Recognition of a nucleotidyltransferase domain by an antibody Fv

A tryptophan on a helix, not far from a run of glutamates and aspartates, is the landmark of this site on a nucleotidyltransferase domain-containing protein from a Spirochaetaceae bacterium. Every structure and binding effect described here is predicted by computation rather than measured.

Target sequence: MNWTAEDTREVAQRRLKKEAVRAAALEQRRSAAHEHAAKLAQEIGAADTTVRRIWGFGSVFDRRLRFREGSDIDLAVEGGSIVAWKMSQQSDWKIDWVELEEQDDSMLRSVQSAGVVLYER

Starting Fv: VH: QVQLQQPGAELVRPGASVKLSCKASGYTSTGRLVNWFKQRPDQGLEWIGRINTILDVIHYNQKFKDKAILTVDRSSSTAYMQLSSLTSEDSAVYYCTRRGGPSSTKKYKEYWGQGTSVTVSS VL: DVVMTQTPLSLPVSLGDQASISCRSSQTYVDSNGDIYLHWYLQKPGQSPKLLIYKVSNRASGVPDRFSGSGSGTDFTLKISRVEAEDLGVYFCSQYYPYLLTFGGGTKLEIK

Computed backbone of the complex, before any changes:
């Protein structure tokens, strides 16, 4: 059986539709991660008075970065305590908890310039 | 090269306060975190707390939260630890440390002061 | 709340011997990158502690390759393949657990 021009177009259309469905699912997941992170940051800040600020960064919050199904939620925290950290670990999402005080100047500048403030005291 | 200067000794009375200094010179490429440690004779090291000299964020070991106050003076690159209500249990050598080194190094570096020997004597 | 237990408390050796020092943590923190912030220090008499090994197995700058660190879970080991006189002193392990830095009680490496 030889391929026709119509057979080739049908295969191409099915591929494009499958790719569009996957892209929509990834964007839905990114949006859910963003909303979860924002709510979690507010809850953490309310419970732990030593938290001064929580930033979201990485692929959930920076659209220049590639978001994948296995992507972490990246939180950079100014202040905090074991209370805040334990709250983050109770999440169903994988939280990359970054203590801003422990980071070098390059990382600090990157978070402060490109990050999204999720909580501020 | 980062160097941390601490006074060698302090003799203080019970009930008084003392303010220990830790002056940094040189450049560091990793965060500006200053940690403080206590070492008594025949004892290991105890972590007192840390202060980030840029963010002014302070974390204390809960054991020391009512004993120590950490501050910084950015203009002189000096970190301070004030110890209050001194008792014989506070007689120890106190170290400050900074993490860091020249930029572009891949290796983790840590710098220690020579320590201040605090003697609380009646 | 994190307890670091070092054994032995005293380790007498002859020069040229292999030495092995154990550190056990009651709880071990593994960060999102898989890193364990367990470090080893040497303190010689009259000196401040000096970092030897960071993150379990990485030698600090200027540390001879006769020093090696290993371990996983809650059990960690510092080995010295051939003890030299400049290796004598007290060895400490430490761990960073979120917002808490703790030390072991120390191991004195000394001549028999």

Numbering runs sequentially along each chain and follows no antibody convention. The landmark, target Trp85, initially meets light-chain Tyr29, Tyr97 and Pro98. Among the acids, target Glu99 pairs with heavy-chain Arg50, target Glu102 with heavy-chain Arg50 and Arg99, and target Asp105 with heavy-chain Arg32. Each mutant is made from and compared with the parent sequence, meaning the best design up to that point.

1. With leucine in place of light-chain Pro98 and aspartate in place of light-chain Tyr99, the predicted interaction is greatly weakened. In the parent, these CDR-L3 residues span the site: the proline rests against target Trp85, while the tyrosine hydrogen-bonds to target Trp97 and the Gly79 backbone and lies along target Gly80, Ser81 and Glu99. The mutant yields no reliable complex. Trading a broad ring for a negative charge near a glutamate is a plausible cause, as is losing the proline's rigidity, but the two cannot be separated. Neither mutation is kept.

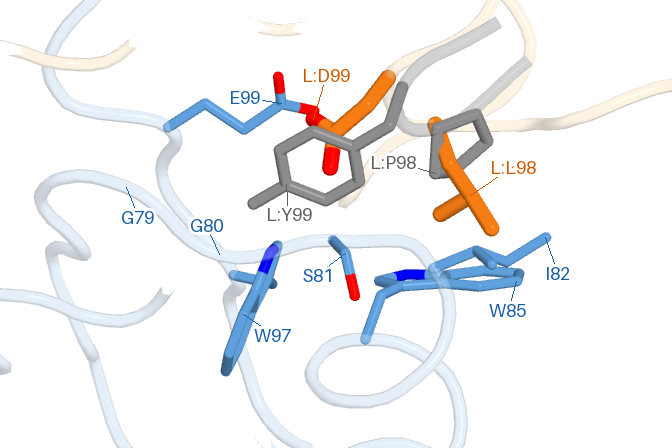
Light-chain Leu98 and Asp99, laid onto the parent pose near target Trp85, Trp97 and Glu99, with old side chains gray, new ones orange and target residues blue. In every panel, a dashed line is a polar contact in that particular model; the text goes by what most predictions agree on, which may be fewer bonds.

2. Consider phenylalanine in place of light-chain Tyr97: it leaves predicted binding about the same. Both rings lie against target Ile82 and Trp85, which suggests that the contact is hydrophobic and the hydroxyl adds little. The parent sequence keeps its tyrosine.

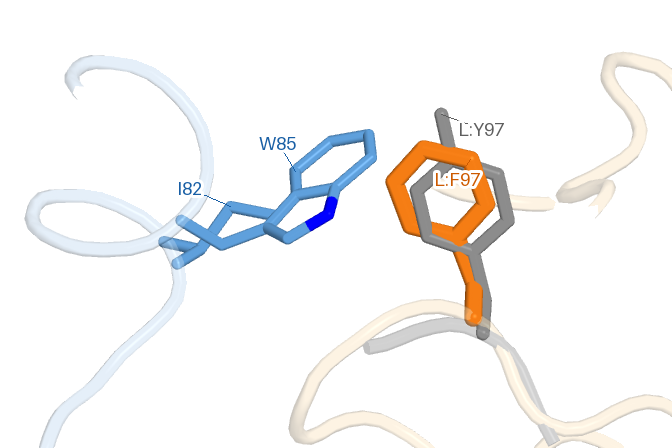
Phenylalanine in place of light-chain Tyr97, beside target Ile82 and Trp85.

3. Isoleucine in place of light-chain Tyr29, together with glycine in place of light-chain Pro98, ranks far below the parent sequence in predicted binding. Both original residues touch target Trp85, and the mutant cannot be placed on the target with confidence. Thinning the tryptophan's surroundings while loosening CDR-L3 may be responsible, though the share of each mutation is unknown. Both are discarded.

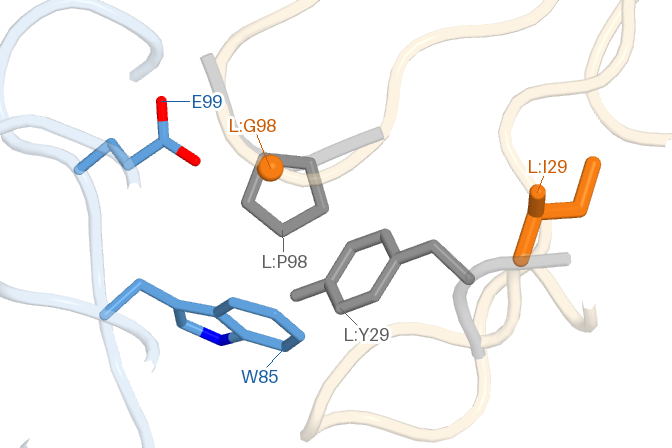
Light-chain Ile29 and Gly98, laid onto the parent pose near target Trp85 and Glu99.

4. With lysine alone in place of light-chain Tyr29, the modelled interaction is much weaker. The tyrosine lies against target Trp85, whereas no dependable arrangement emerges for the lysine mutant. A flexible, positively charged side chain may suit this nonpolar spot poorly, at least in this parent, but there are no new contacts to confirm it. Tyrosine stays.

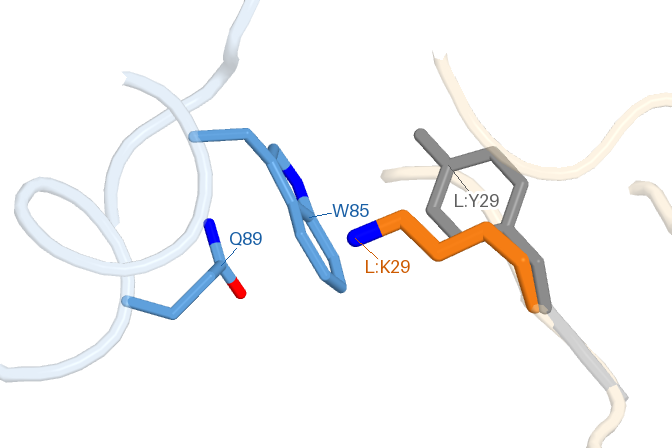
Lysine in place of light-chain Tyr29, laid onto the parent pose near target Trp85 and Gln89.

5. Next comes arginine in place of heavy-chain Thr30, which is predicted to hurt binding severely. The threonine, in CDR-H1, has no persistent contact with the target, and the mutant's binding mode is uncertain, so contacts offer no explanation. Although target Asp104 and Asp105 are nearby, proximity to acids is evidently no guarantee that a positive charge helps. The mutation is dropped.

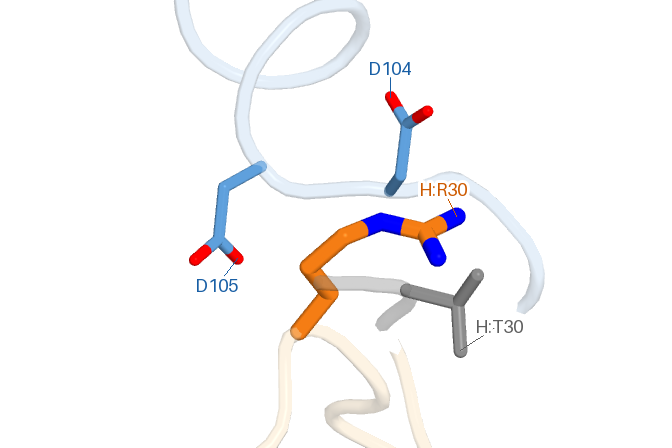
Arginine in place of heavy-chain Thr30, laid onto the parent pose near target Asp104 and Asp105.

6. Aspartate in place of heavy-chain Gly31 puts the mutant above the parent sequence in predicted binding. Neither residue touches the target consistently, so the interface does not account for the gain. An indirect effect is conceivable, since replacing glycine restricts the shapes a loop can take. Heavy-chain Asp31 enters the parent sequence.

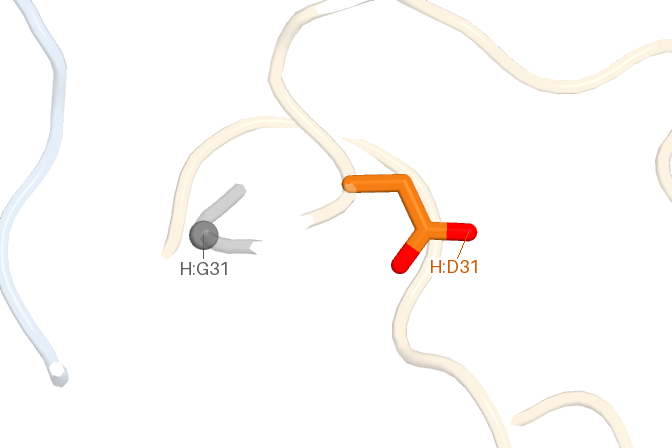
Aspartate in place of heavy-chain Gly31, with the old binder laid onto the new pose and no target residue close enough to draw.

7. With tryptophan in place of heavy-chain Arg32, arginine in place of heavy-chain Leu33 and tyrosine in place of heavy-chain Arg99, the computed interaction is weakened. The original arginines form salt bridges to target Asp105 and Glu102, respectively, and their aromatic replacements find no lasting partners. The new Arg33 touches target Glu102, as the leucine does, without forming a salt bridge. Elsewhere, light-chain Tyr99 gains contact with target Trp85, but heavy-chain His59 and light-chain Tyr96 lose nonpolar contact with target Glu101 and Glu99. Lost charge pairing is a likely contributor, though no mutation is tested alone. The parent sequence stands.

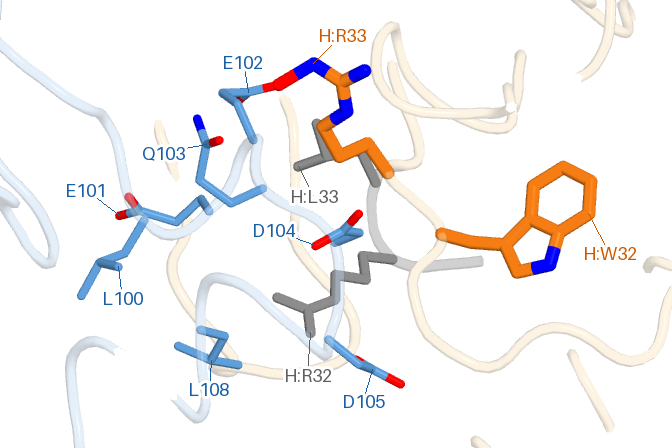
Heavy-chain Trp32 and Arg33 beside the target stretch from Leu100 to Asp105, and target Leu108.

8. Take phenylalanine in place of heavy-chain Ser29, serine in place of heavy-chain Asp31 and phenylalanine in place of light-chain Tyr29: together they are predicted to impair binding greatly. The contacts reveal little about why. Heavy-chain position 29 stays clear of the target, heavy-chain Ser31 only grazes target Asp105, and light-chain Phe29 still meets target Trp85. Removing the previously helpful aspartate may contribute, but so may either phenylalanine. None is retained.

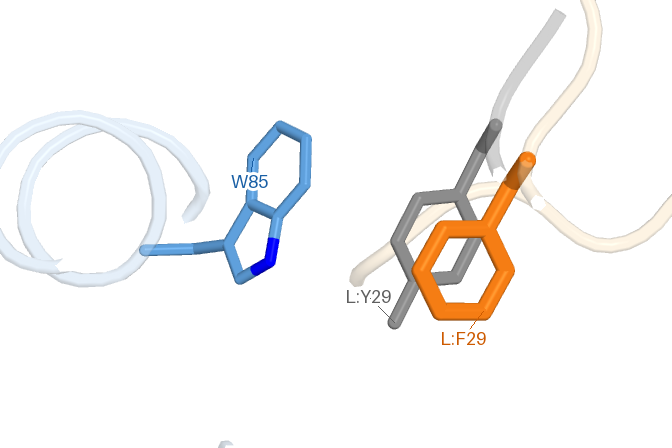
Phenylalanine in place of light-chain Tyr29, against target Trp85.

9. Serine in place of heavy-chain Asn52, with threonine in place of heavy-chain Pro102, ranks above the parent sequence in modelled binding. The asparagine lies against target Glu101 and hydrogen-bonds to its backbone, while the smaller serine only brushes it. In CDR-H3, the threonine turns the proline's marginal contact with target Asp104 into a firmer one, and heavy-chain Val57 in CDR-H2 now reaches target Gly79. A closer fit may outweigh the lost hydrogen bond, but the credit belongs to the pair. Both mutations are carried forward.

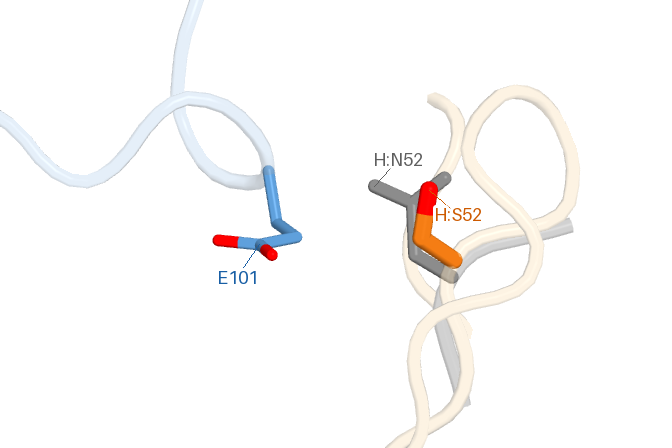
Serine in place of heavy-chain Asn52, beside target Glu101.

10. With prolines in place of heavy-chain Gly101 and Thr105, the predicted interaction is preserved. Neither original residue engages the target steadily. Pro101 now lies along target Glu102, Gln103 and Asp104, while Pro105 stays out of contact. Heavy-chain Thr102 also gains a backbone-to-backbone hydrogen bond with target Glu102, and heavy-chain Ser103 bonds to the backbone of target Asp104. The added contacts bring no clear benefit, perhaps because these polar groups are equally well satisfied by water. The parent sequence is unchanged.

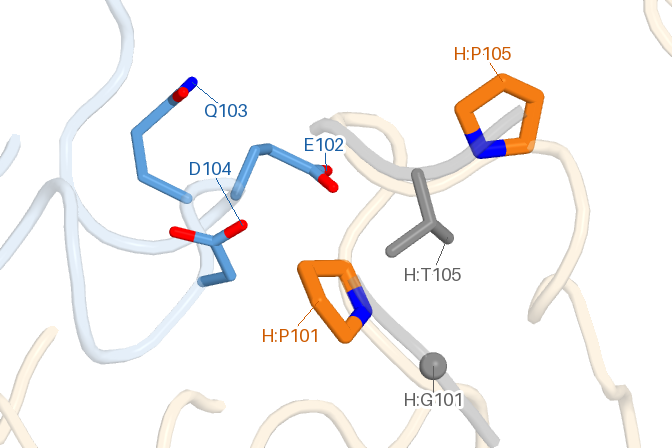
Heavy-chain Pro101 and Pro105 with target Glu102, Gln103 and Asp104, the old binder laid onto the new pose.

11. Consider arginine in place of heavy-chain Ile54, lysine in place of light-chain Tyr96 and isoleucine in place of light-chain Tyr97: the combination improves predicted binding. Where heavy-chain Ile54 skims target Asp105 and Leu108, arginine forms a salt bridge with Asp105 and lies against target Asp104 and Leu108. Light-chain Lys96 replaces the tyrosine's hydrogen bond to target Glu99 with a salt bridge and also touches target Glu102. Light-chain Ile97 keeps contact with target Trp85 but not Ile82. Around them, heavy-chain Arg50 gains a salt bridge to target Glu101, and light-chain Tyr99 gains contact with target Trp85 and a backbone hydrogen bond to target Glu99. Heavy-chain Arg32 gives up target Asp105, and heavy-chain Val57 leaves target Gly79. Long basic side chains aimed at the acids plausibly explain the gain, although no mutation is isolated. All three join the parent sequence.

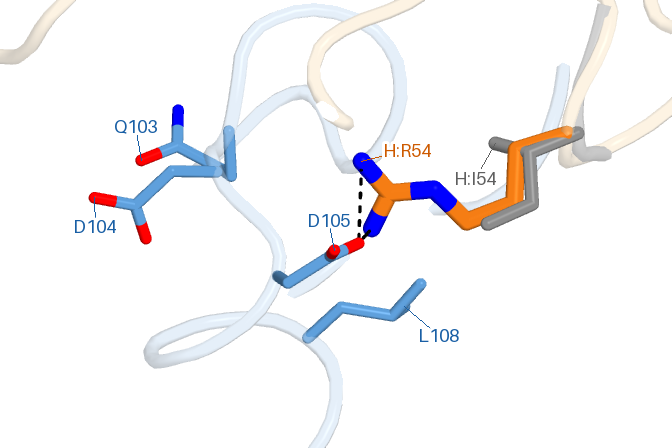
Arginine in place of heavy-chain Ile54, among target Gln103, Asp104, Asp105 and Leu108.

12. Glycine in place of heavy-chain His59, with valine in place of light-chain Tyr29, comes out level with the parent sequence in computed binding. The histidine's contacts with target Gly79 and Glu101 disappear, as does its hydrogen bond to the target Gly80 backbone. Heavy-chain Arg50 and Val57 pick up contact with Glu101 and Gly79, respectively, which may compensate, although heavy-chain Ser52 loses its contact with Glu101. The valine still touches target Trp85, so a ring at light-chain position 29 seems dispensable in this background. Neither mutation is adopted.

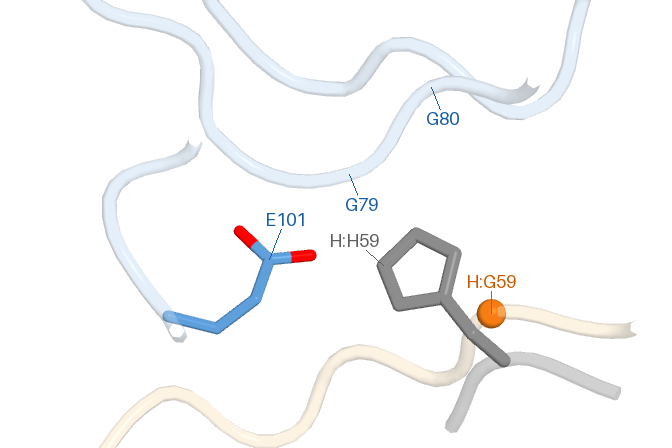
Glycine in place of heavy-chain His59, near target Gly79, Gly80 and Glu101.

13. With serine in place of heavy-chain Leu55 and aspartate in place of light-chain Tyr29, the modelled interaction is about as strong as before. The leucine nestles among target Glu78, Leu100, Glu101 and Leu108, its backbone hydrogen-bonded to target Arg52; the serine makes only a glancing contact with Arg52. Heavy-chain Asp56 also loses its bond to that arginine, and target Glu101 loses its salt bridge with heavy-chain Arg50 and its contact with heavy-chain Ser52. The new aspartate remains against target Trp85. A new salt bridge from light-chain Lys96 to target Glu102 and a hydrogen bond from heavy-chain His59 to the target Gly79 backbone may offset the losses. The parent sequence is retained.

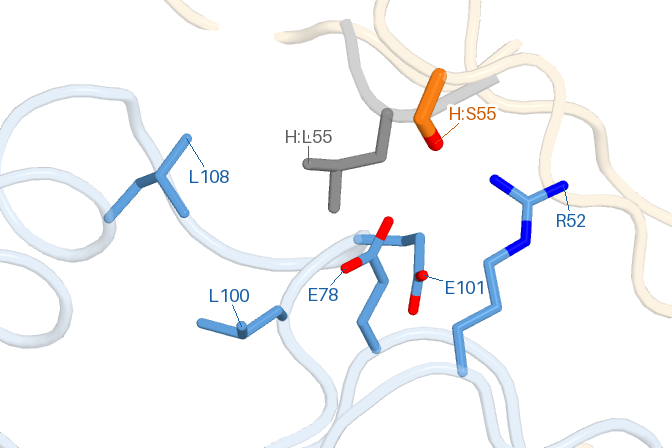
Serine in place of heavy-chain Leu55, near target Arg52, Glu78, Leu100, Glu101 and Leu108.

14. Take phenylalanine in place of heavy-chain Thr30, leucine in place of light-chain Tyr29 and tyrosine in place of light-chain Ser32: predicted binding is essentially unchanged. Phe30 loses the threonine's faint contact with target Asp105, and Leu29 no longer holds target Trp85. The serine hydrogen-bonds to target Asp72 and Asp96 and, through its backbone, to target Lys94, whereas the bulkier tyrosine only skims target Trp97 and Glu99. Light-chain Asn33 gains a hydrogen bond to the target Trp97 backbone, and light-chain Pro98 reaches target Glu99, so CDR-L1 may simply settle into an equivalent arrangement. These mutations are not kept.

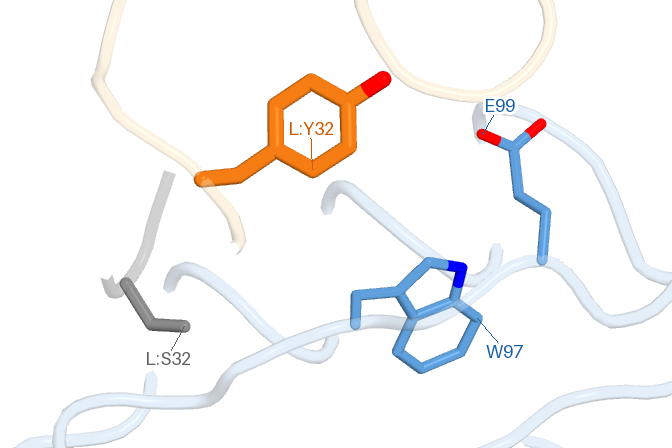
Tyrosine in place of light-chain Ser32, near target Trp97 and Glu99, with the old binder laid onto the new pose.

The best design overall is mutant 11, carrying heavy-chain Asp31, Ser52, Arg54 and Thr102 with light-chain Lys96 and Ile97. Its predicted binding is far better than that of the starting Fv, and its interface is modelled with confidence.

Final Fv: VH: QVQLQQPGAELVRPGASVKLSCKASGYTSTDRLVNWFKQRPDQGLEWIGRISTRLDVIHYNQKFKDKAILTVDRSSSTAYMQLSSLTSEDSAVYYCTRRGGTSSTKKYKEYWGQGTSVTVSS VL: DVVMTQTPLSLPVSLGDQASISCRSSQTYVDSNGDIYLHWYLQKPGQSPKLLIYKVSNRASGVPDRFSGSGSGTDFTLKISRVEAEDLGVYFCSQKIPYLLTFGGGTKLEIK

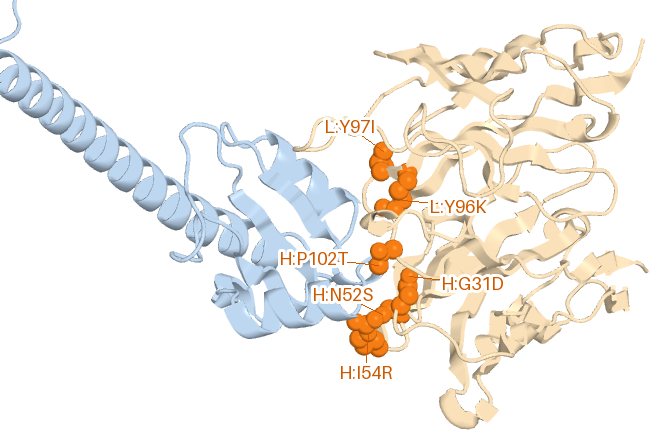
The final complex, with the target pale blue, the binder pale orange and side chains that differ from the start as orange spheres.

Against this target, the predictions favor long basic side chains that reach the acidic run: heavy-chain Arg50 for target Glu99, Glu101 and Glu102, heavy-chain Arg99 for Glu102, heavy-chain Arg54 for Asp105, and light-chain Lys96 for Glu99. Around target Trp85 they favor nonpolar cover from CDR-L3, with a hydrophobic residue at light-chain position 97, proline at 98, and a tyrosine at 99 that also hydrogen-bonds to target Trp97 and the Gly79 backbone. Heavy-chain Asp31 is favored for reasons the contacts leave open, and heavy-chain Ser52 and Thr102 are supported as a pair.

Heavy-chain positions 55 and 59 and light-chain positions 29 and 32 appear more forgiving, though that evidence comes from combined mutations in the improved background. The predictions argue against arginine at heavy-chain position 30 and lysine at light-chain position 29, both tested in the starting Fv. They also disfavor combinations that remove light-chain Pro98 or Tyr99, or that trade salt-bridging arginines for aromatic rings.